# Substitutions in a minibinder against TolC

The starting design is a 91-residue minibinder that lays a five-stranded sheet across the helices and loops of outer membrane protein TolC from Leptospira ryugenii, possibly a single domain of it. All structures and outcomes here are a model's predictions, untested by experiment.

Target sequence: MKIDEALQIMQSSLDSLKESEVIKVSIKVTPELVLLGKGSPFDSLGFVTLMTEMEDRMSRLTGQDIFFNIMEVSNFNIDNPFLSAQAFGEYMISLV

Starting design: QKLKFLQSVIEAKDLDEAKKYVIRLVKKFSGGRKIIKIVEEEIKIGNKKIKVFYVEFEDDDDDDDDDDSASVVVYPLPDNPYKFRVFYLDN

This is the structural model for those sequences.
Amino acid sequence: MKIDEALQIMQSSLDSLKESEVIKVSIKVTPELVLLGKGSPFDSLGFVTLMTEMEDRMSRLTGQDIFFNIMEVSNFNIDNPFLSAQAFGEYMISLV
Amino acid sequence: QKLKFLQSVIEAKDLDEAKKYVIRLVKKFSGGRKIIKIVEEEIKIGNKKIKVFYVEFEDDDDDDDDDDSASVVVYPLPDNPYKFRVFYLDN
């Protein structure tokens, strides 16, 4: 899996959340998009549902049972949580 | 102390038992905040349905925002109907 493929999974997930009205605006995935932390467009519901949708899409695409552990993302600090689309995409690549 | 984020997999005979575990988890890690109510919603994403719990905490004289809440998502694992994924995120 390449980073562009990981970012496309994120984009497809966000499009589904918008269609389901879990998020209220269309969001374009860039490497700099903040998924969690300062500058994130997501509330708690948006973030957790995004995670579940991406898990489901990755599991279907890879044929594996994929479950994210955000504590394993490089440089993630539970005391000051911050997660970019680029960093999470690299984490997704590491799982396959 | 206040829990900000948790991911877990729990065993339960059904979703109602999983909800009871979630309620205990939220109470244990509320950081001294009192839980006023827990609202259960079912969210459709495409053709899938997932259960979400909104947790509302008692406001303790801090009125700068309405974000004194947490979200918990609970859904069964695809290969085991007795295991449930739990995401917890506190604002």
């Amino acid at each position: 899996m390449k980073i562009d493929e990981a970012l496309q999974i994120m984009q497809s997930s966000l499009d589904s959340l918008k269609e389901s009205e879990v998020i209220k605006v269309s969001i374009k995935v860039t490497p700099e998009l903040v998924l969690l932390g300062k500058g994130s467009p997501f509330d708690s519901l948006g973030f957790v549902t995004l995670m579940t949708e991406m898990e489901d899409r990755m599991s279907r695409l890879t044929g594996q049972d994929i479950f994210f552990n955000i504590m394993e993302v490089s440089n993630f600090n539970i005391d000051n949580p911050f997660l970019s689309a680029q960093a999470f995409g690299e984490y997704m690549i590491s799982l396959v | 102390q206040k829990l900000k984020f948790l991911q877990s997999v729990i065993e339960a005979k059904d979703l109602d038992e999983a909800k009871k575990y979630v309620i205990r988890l939220v109470k244990k890690f509320s950081g001294g905040r009192k839980i006023i109510k827990i609202v259960e919603e079912e969210i459709k994403i495409g053709n899938k349905k997932i259960k979400v719990f909104y947790v509302e905490f008692e406001d303790d004289d801090d009125d700068d925002d309405d974000d004194d809440s947490a979200s918990v998502v609970v859904y069964p694992l695809p290969d085991n109907p007795y295991k449930f994924r739990v995401f917890y995120l506190d604002n």

At the center, binder V73, F87 and L89 cover a largely nonpolar target patch around F47, V48 and M51. Binder F5 rests on target I70 and I78, while binder K48 and R85 pair with target acids among E53, E55 and D56. This is the first working design, on which variants are built until one improves on it.

## F5H

Is F5H predicted to bind more strongly or more weakly than the working design? More weakly. Binder F5, on the first strand, lies against target I70 and I78. The smaller, more polar histidine may suit those isoleucines poorly, though the model cannot place this variant reliably.

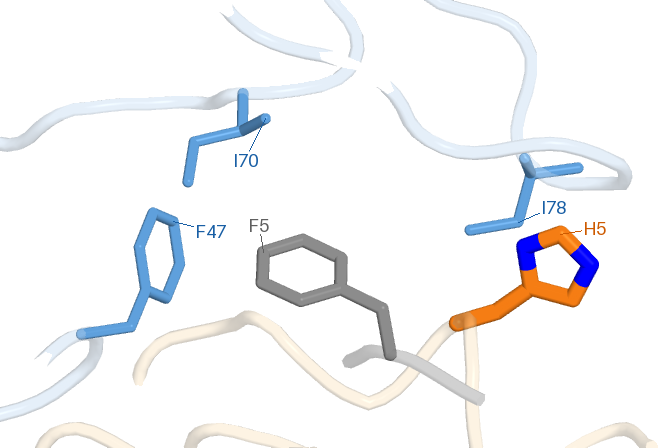
F5H laid onto the earlier pose near target F47, I70 and I78, with the old side chain gray, the new one orange and target residues blue. In every panel, a dashed line is a polar contact in that particular model; some don't hold up in repeat predictions, and the text doesn't count them.

## F5G, K48Y and I50V

Is the target expected to be held less tightly after F5G, K48Y and I50V? Yes, less tightly. Glycine removes the ring covering target I70 and I78, tyrosine removes the charge paired with target E53 and D56, and valine shortens a side chain that only grazes target T52. With no dependable pose, their effects cannot be separated.

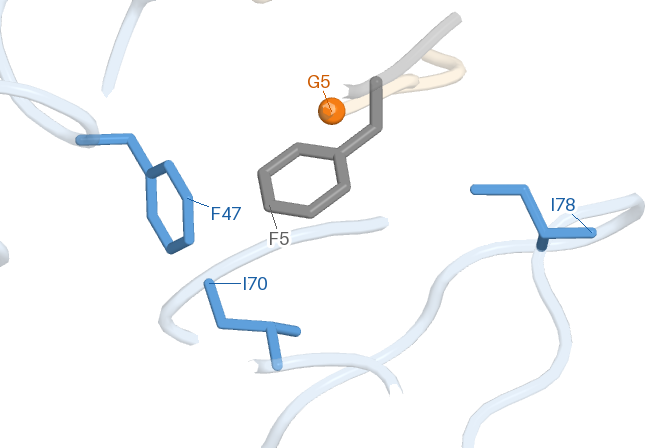
F5G laid onto the earlier pose near target F47, I70 and I78.

## F5Y and Q7A

Do F5Y and Q7A leave the target more firmly bound in the model? No, less firmly. Tyrosine adds a hydroxyl to a ring in nonpolar surroundings, and alanine cannot reproduce binder Q7's hydrogen bonds to the backbone of target F68 and I70. Either might matter, but the pose is uncertain.

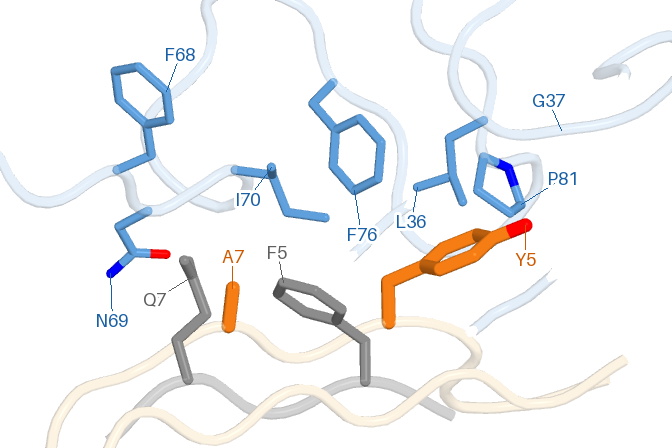
F5Y and Q7A, with target residues including F68, N69 and I70.

## E41K and Y75R

What is the predicted effect of E41K and Y75R on binding? Improvement, and a large one. On the fourth strand, binder Y75 lay against target T52 and hydrogen-bonded to E55. Arginine keeps that packing and forms a salt bridge with E55. Binder position 41, previously without steady contact, now brushes target L45. Both substitutions add positive charge, which plausibly suits this acidic target, though neither is tested alone. Both enter the working design.

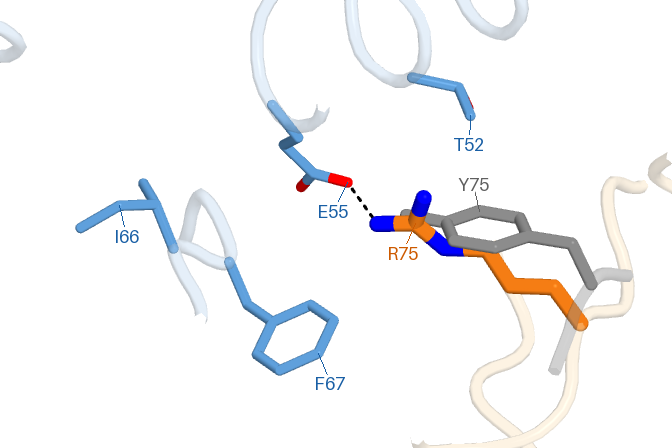
Y75R near target T52, E55 and F67.

## I50R and N91H

Plainly, are I50R and N91H predicted to help or harm binding? They harm it. Binder R50 retains isoleucine's contact with target T52 and adds salt bridges to E53 and D56, while the terminal H91 sits more closely on target D43 and S44. Meanwhile, binder F5 loses target M71 and I78, and binder F87 loses target F47. Extra salt bridges evidently do not guarantee a gain.

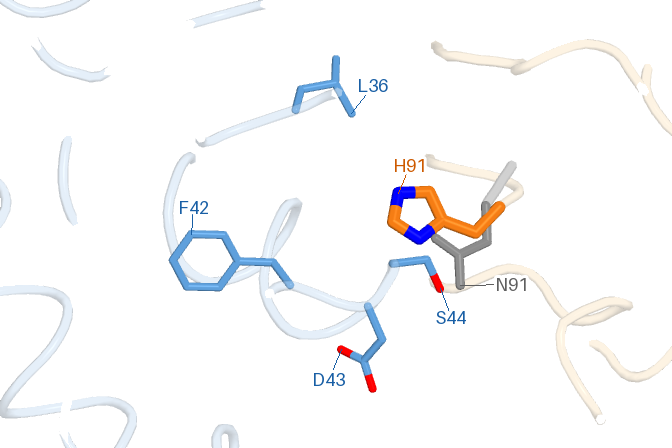
N91H near target D43 and S44.

## Q7A

Is Q7A expected to keep, gain or lose binding? It is likely to keep it. Alanine gives up the hydrogen bonds to the backbone of target F68 and I70 and only skims F68. New contacts, including binder L3 against target F76, may compensate. Glutamine seems dispensable in this background, but the working design retains it.

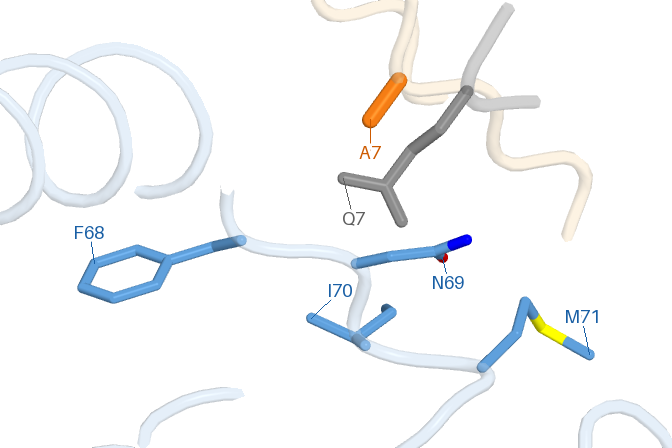
Q7A near target F68, N69 and I70.

## Q7N, G46P and R85K

Is the variant with Q7N, G46P and R85K a stronger or weaker binder in the model? Much weaker. Asparagine shortens the reach toward the target backbone, and proline constrains a binder loop near target E53 and D56. Lysine keeps the charge but lacks the broad guanidinium group of binder R85, which engaged target E55, F67 and the F68 backbone. No trustworthy pose emerges to distinguish these explanations.

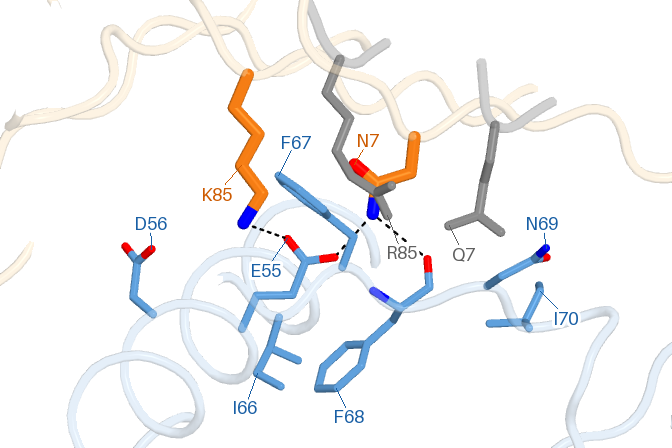
R85K and Q7N, with target residues including E55, F67, F68 and I70.

## I45T

Is the target predicted to be bound less tightly after I45T? Yes, less tightly. Binder I45, on the second strand, spans target T52, E53 and D56. Threonine hydrogen-bonds to E53 but packs only against that residue, suggesting that broad coverage is worth more here than a polar bond.

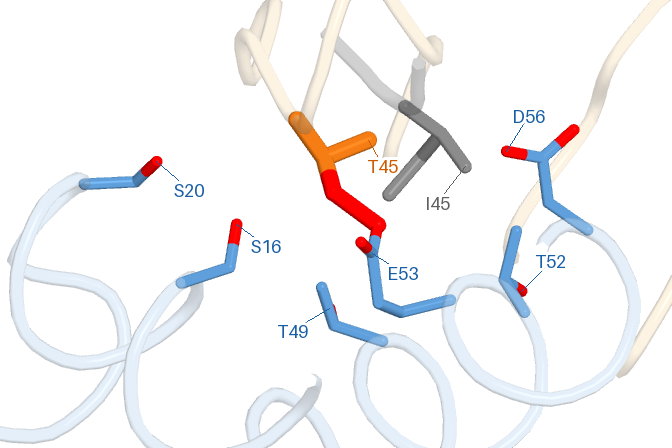
I45T near target T52, E53 and D56.

## D79N

Does D79N give a firmer predicted hold on the target? Yes, a firmer one. Binder D79 sits in a loop close to the like charge of target D65. Asparagine, similar in size but neutral, nestles against D65 and hydrogen-bonds to it through both side chain and backbone. Exchanging repulsion for attraction probably explains the gain, and D79N joins the working design.

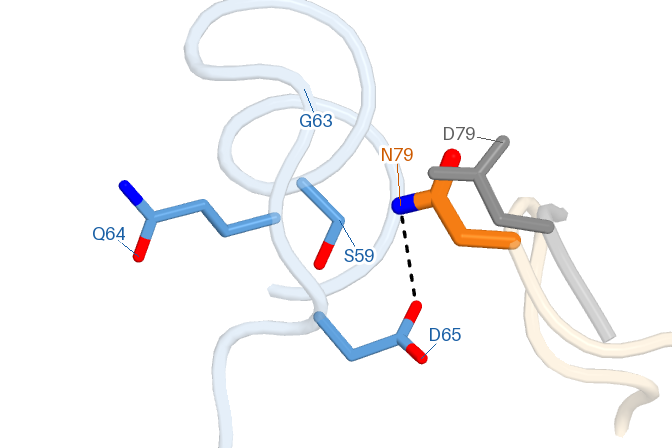
D79N near target Q64 and D65, with the old binder laid onto the new pose.

## F5W, K48G and D90E

What verdict describes the computed binding effect of F5W, K48G and D90E? Improvement. Tryptophan offers a larger ring to target F47 and I70, which binder F5 now touches. Glycine gives up salt bridges to target E53 and D56 but removes a charge close to target R60. Binder position 90 loses its faint touch on target S44.

Elsewhere, binder L3 settles onto target L36 and F76 and pairs backbones with I78, while binder R75 loses its bridge to target E55. No single substitution can be credited, and all three are carried forward.

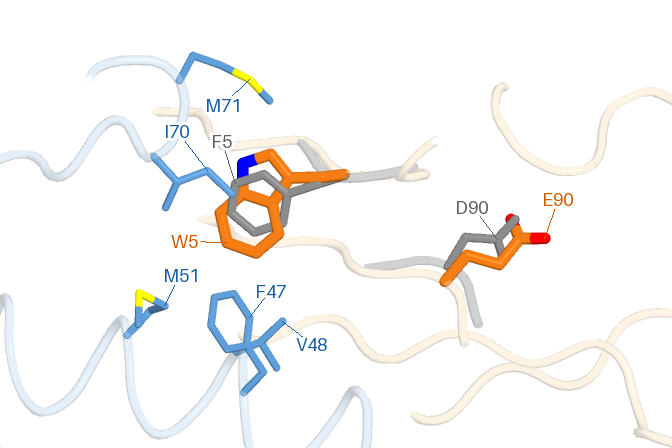
F5W and D90E, with target residues including F47 and I70.

## W5F, G46P and N47H

Are W5F, G46P and N47H expected to help or harm binding? They harm it greatly. Phenylalanine keeps target I70 but trades F47 for M71 and I78. The loop contacts change little, although binder H47 adds a backbone hydrogen bond to target R60. G46P features in both this large decline and an earlier one, so the loop may need glycine's flexibility, but proline is never tested alone.

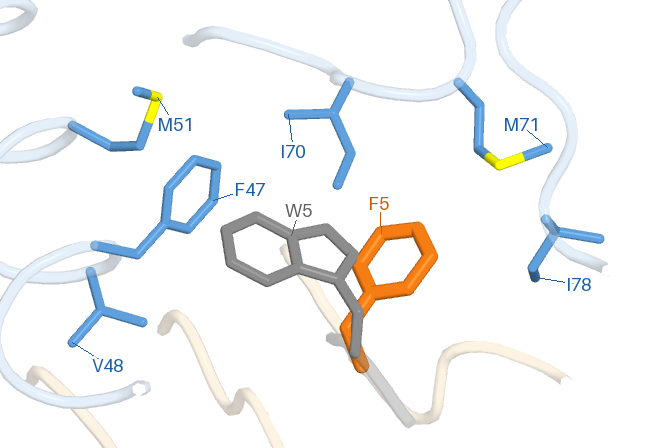
W5F near target F47, I70, M71 and I78.

## N91Q

Should N91Q be expected to keep, gain or lose binding? It should keep it. The longer amide at the binder's terminus still hydrogen-bonds to target S44, though no longer to its backbone. That bond appears to matter little, and the working design is unchanged.

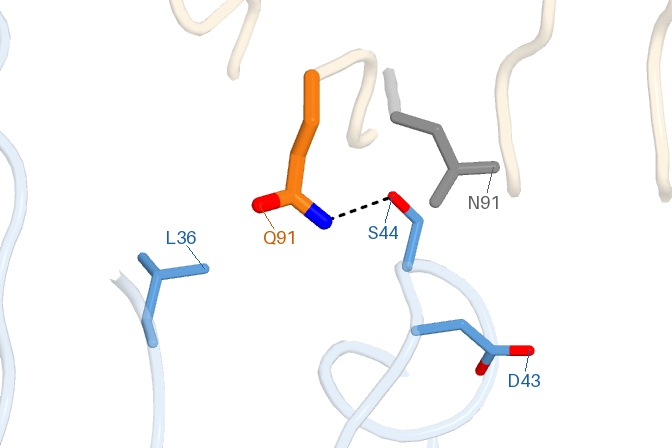
N91Q near target L36, D43 and S44.

## L89F

Does L89F make a stronger or weaker predicted binder? A much weaker one. On the fifth strand, phenylalanine keeps leucine's contacts with target S44 and F47 and adds V48. However, binder L3 loses target F76 and its backbone bond to I78. The bulkier ring may shift the binder enough to loosen neighboring contacts.

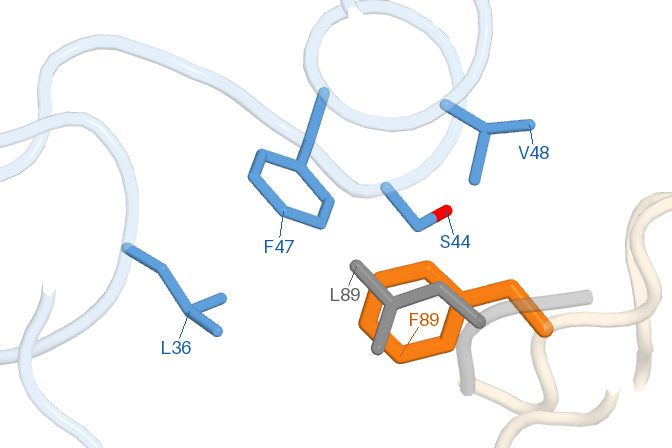
L89F near target S44, F47 and V48.

## S71A

Is the modelled grip on the target less tight after S71A? Yes, far less tight. Binder S71, on the fourth strand, hydrogen-bonds to target S44 and the backbone of L45. Alanine touches both residues but makes neither bond, and binder W5 also loses target F47. The small hydroxyl probably anchors the sheet at the start of this target helix.

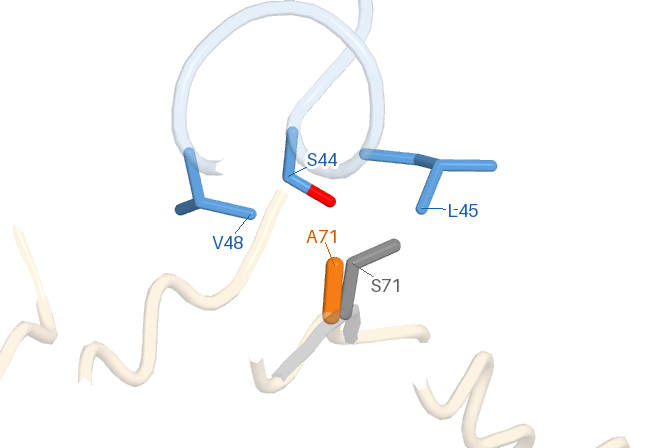
S71A near target S44, L45 and V48.

## N47H, S69K and N91Q

Do N47H, S69K and N91Q hold the target more firmly in the model? No, about as firmly. Binder H47 rests on target R60 as asparagine did, and binder position 69 still makes no lasting contact. Binder Q91 lacks asparagine's hydrogen bonds to target S44, again suggesting that the terminus is forgiving. None is carried forward.

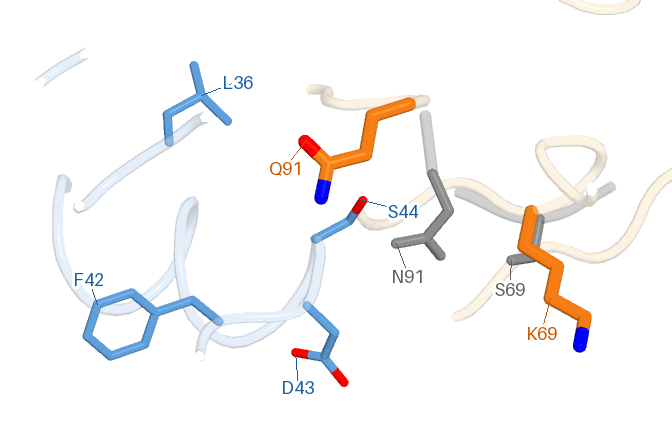
N91Q and S69K, with target L36, F42, D43 and S44.

## W5M, V9F and P78E

What change in binding is predicted for W5M, V9F and P78E? None. Methionine keeps target I70 and exchanges F47 for M71, while binder F9 meets target F67 as valine did. Binder position 78 leaves target S59 and R60 and brings a negative charge near D65. The contacts do not explain why this is tolerated, and opposing effects may cancel. The working design stands.

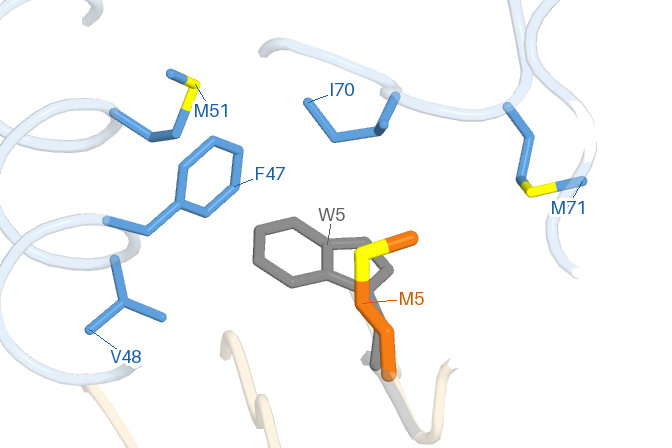
W5M near target F47, I70 and M71.

## What the target wants

The best design carries F5W, E41K, K48G, Y75R, D79N and D90E. It has a confidently modelled interface and is predicted to bind far better than the start.

Final design: QKLKWLQSVIEAKDLDEAKKYVIRLVKKFSGGRKIIKIVEKEIKIGNGKIKVFYVEFEDDDDDDDDDDSASVVVRPLPNNPYKFRVFYLEN

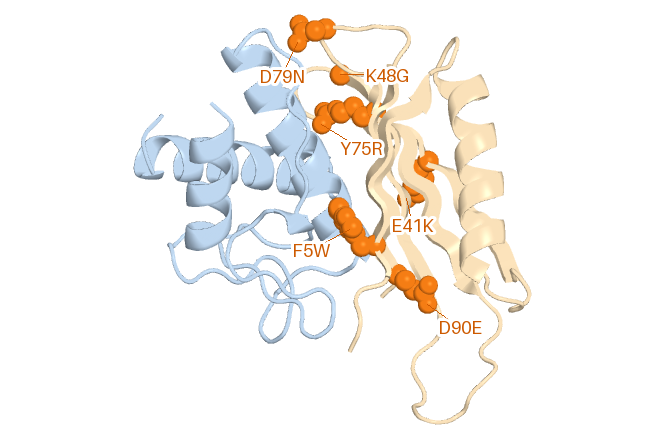
The final complex, with the target pale blue, the binder pale orange and side chains that differ from the start as orange spheres.

The predictions favor a well-fitted nonpolar center, with binder V73, F87 and L89 over the target's F47 to T52 stretch. Binder position 5 suits a large hydrophobic side chain against target I70, and position 45 favors isoleucine over threonine. Around these, the model favors serine at binder 71 for target S44 and L45, and a neutral amide at 79 for target D65. The best design also places binder R75 and R85 against target E53 and E55, though neither arginine is tested alone. Binder positions 7 and 91 appear tolerant.

The predictions argue against histidine at binder position 5, phenylalanine at 89, losing the hydroxyl at 71, an acid at 79 and, less certainly, proline at 46.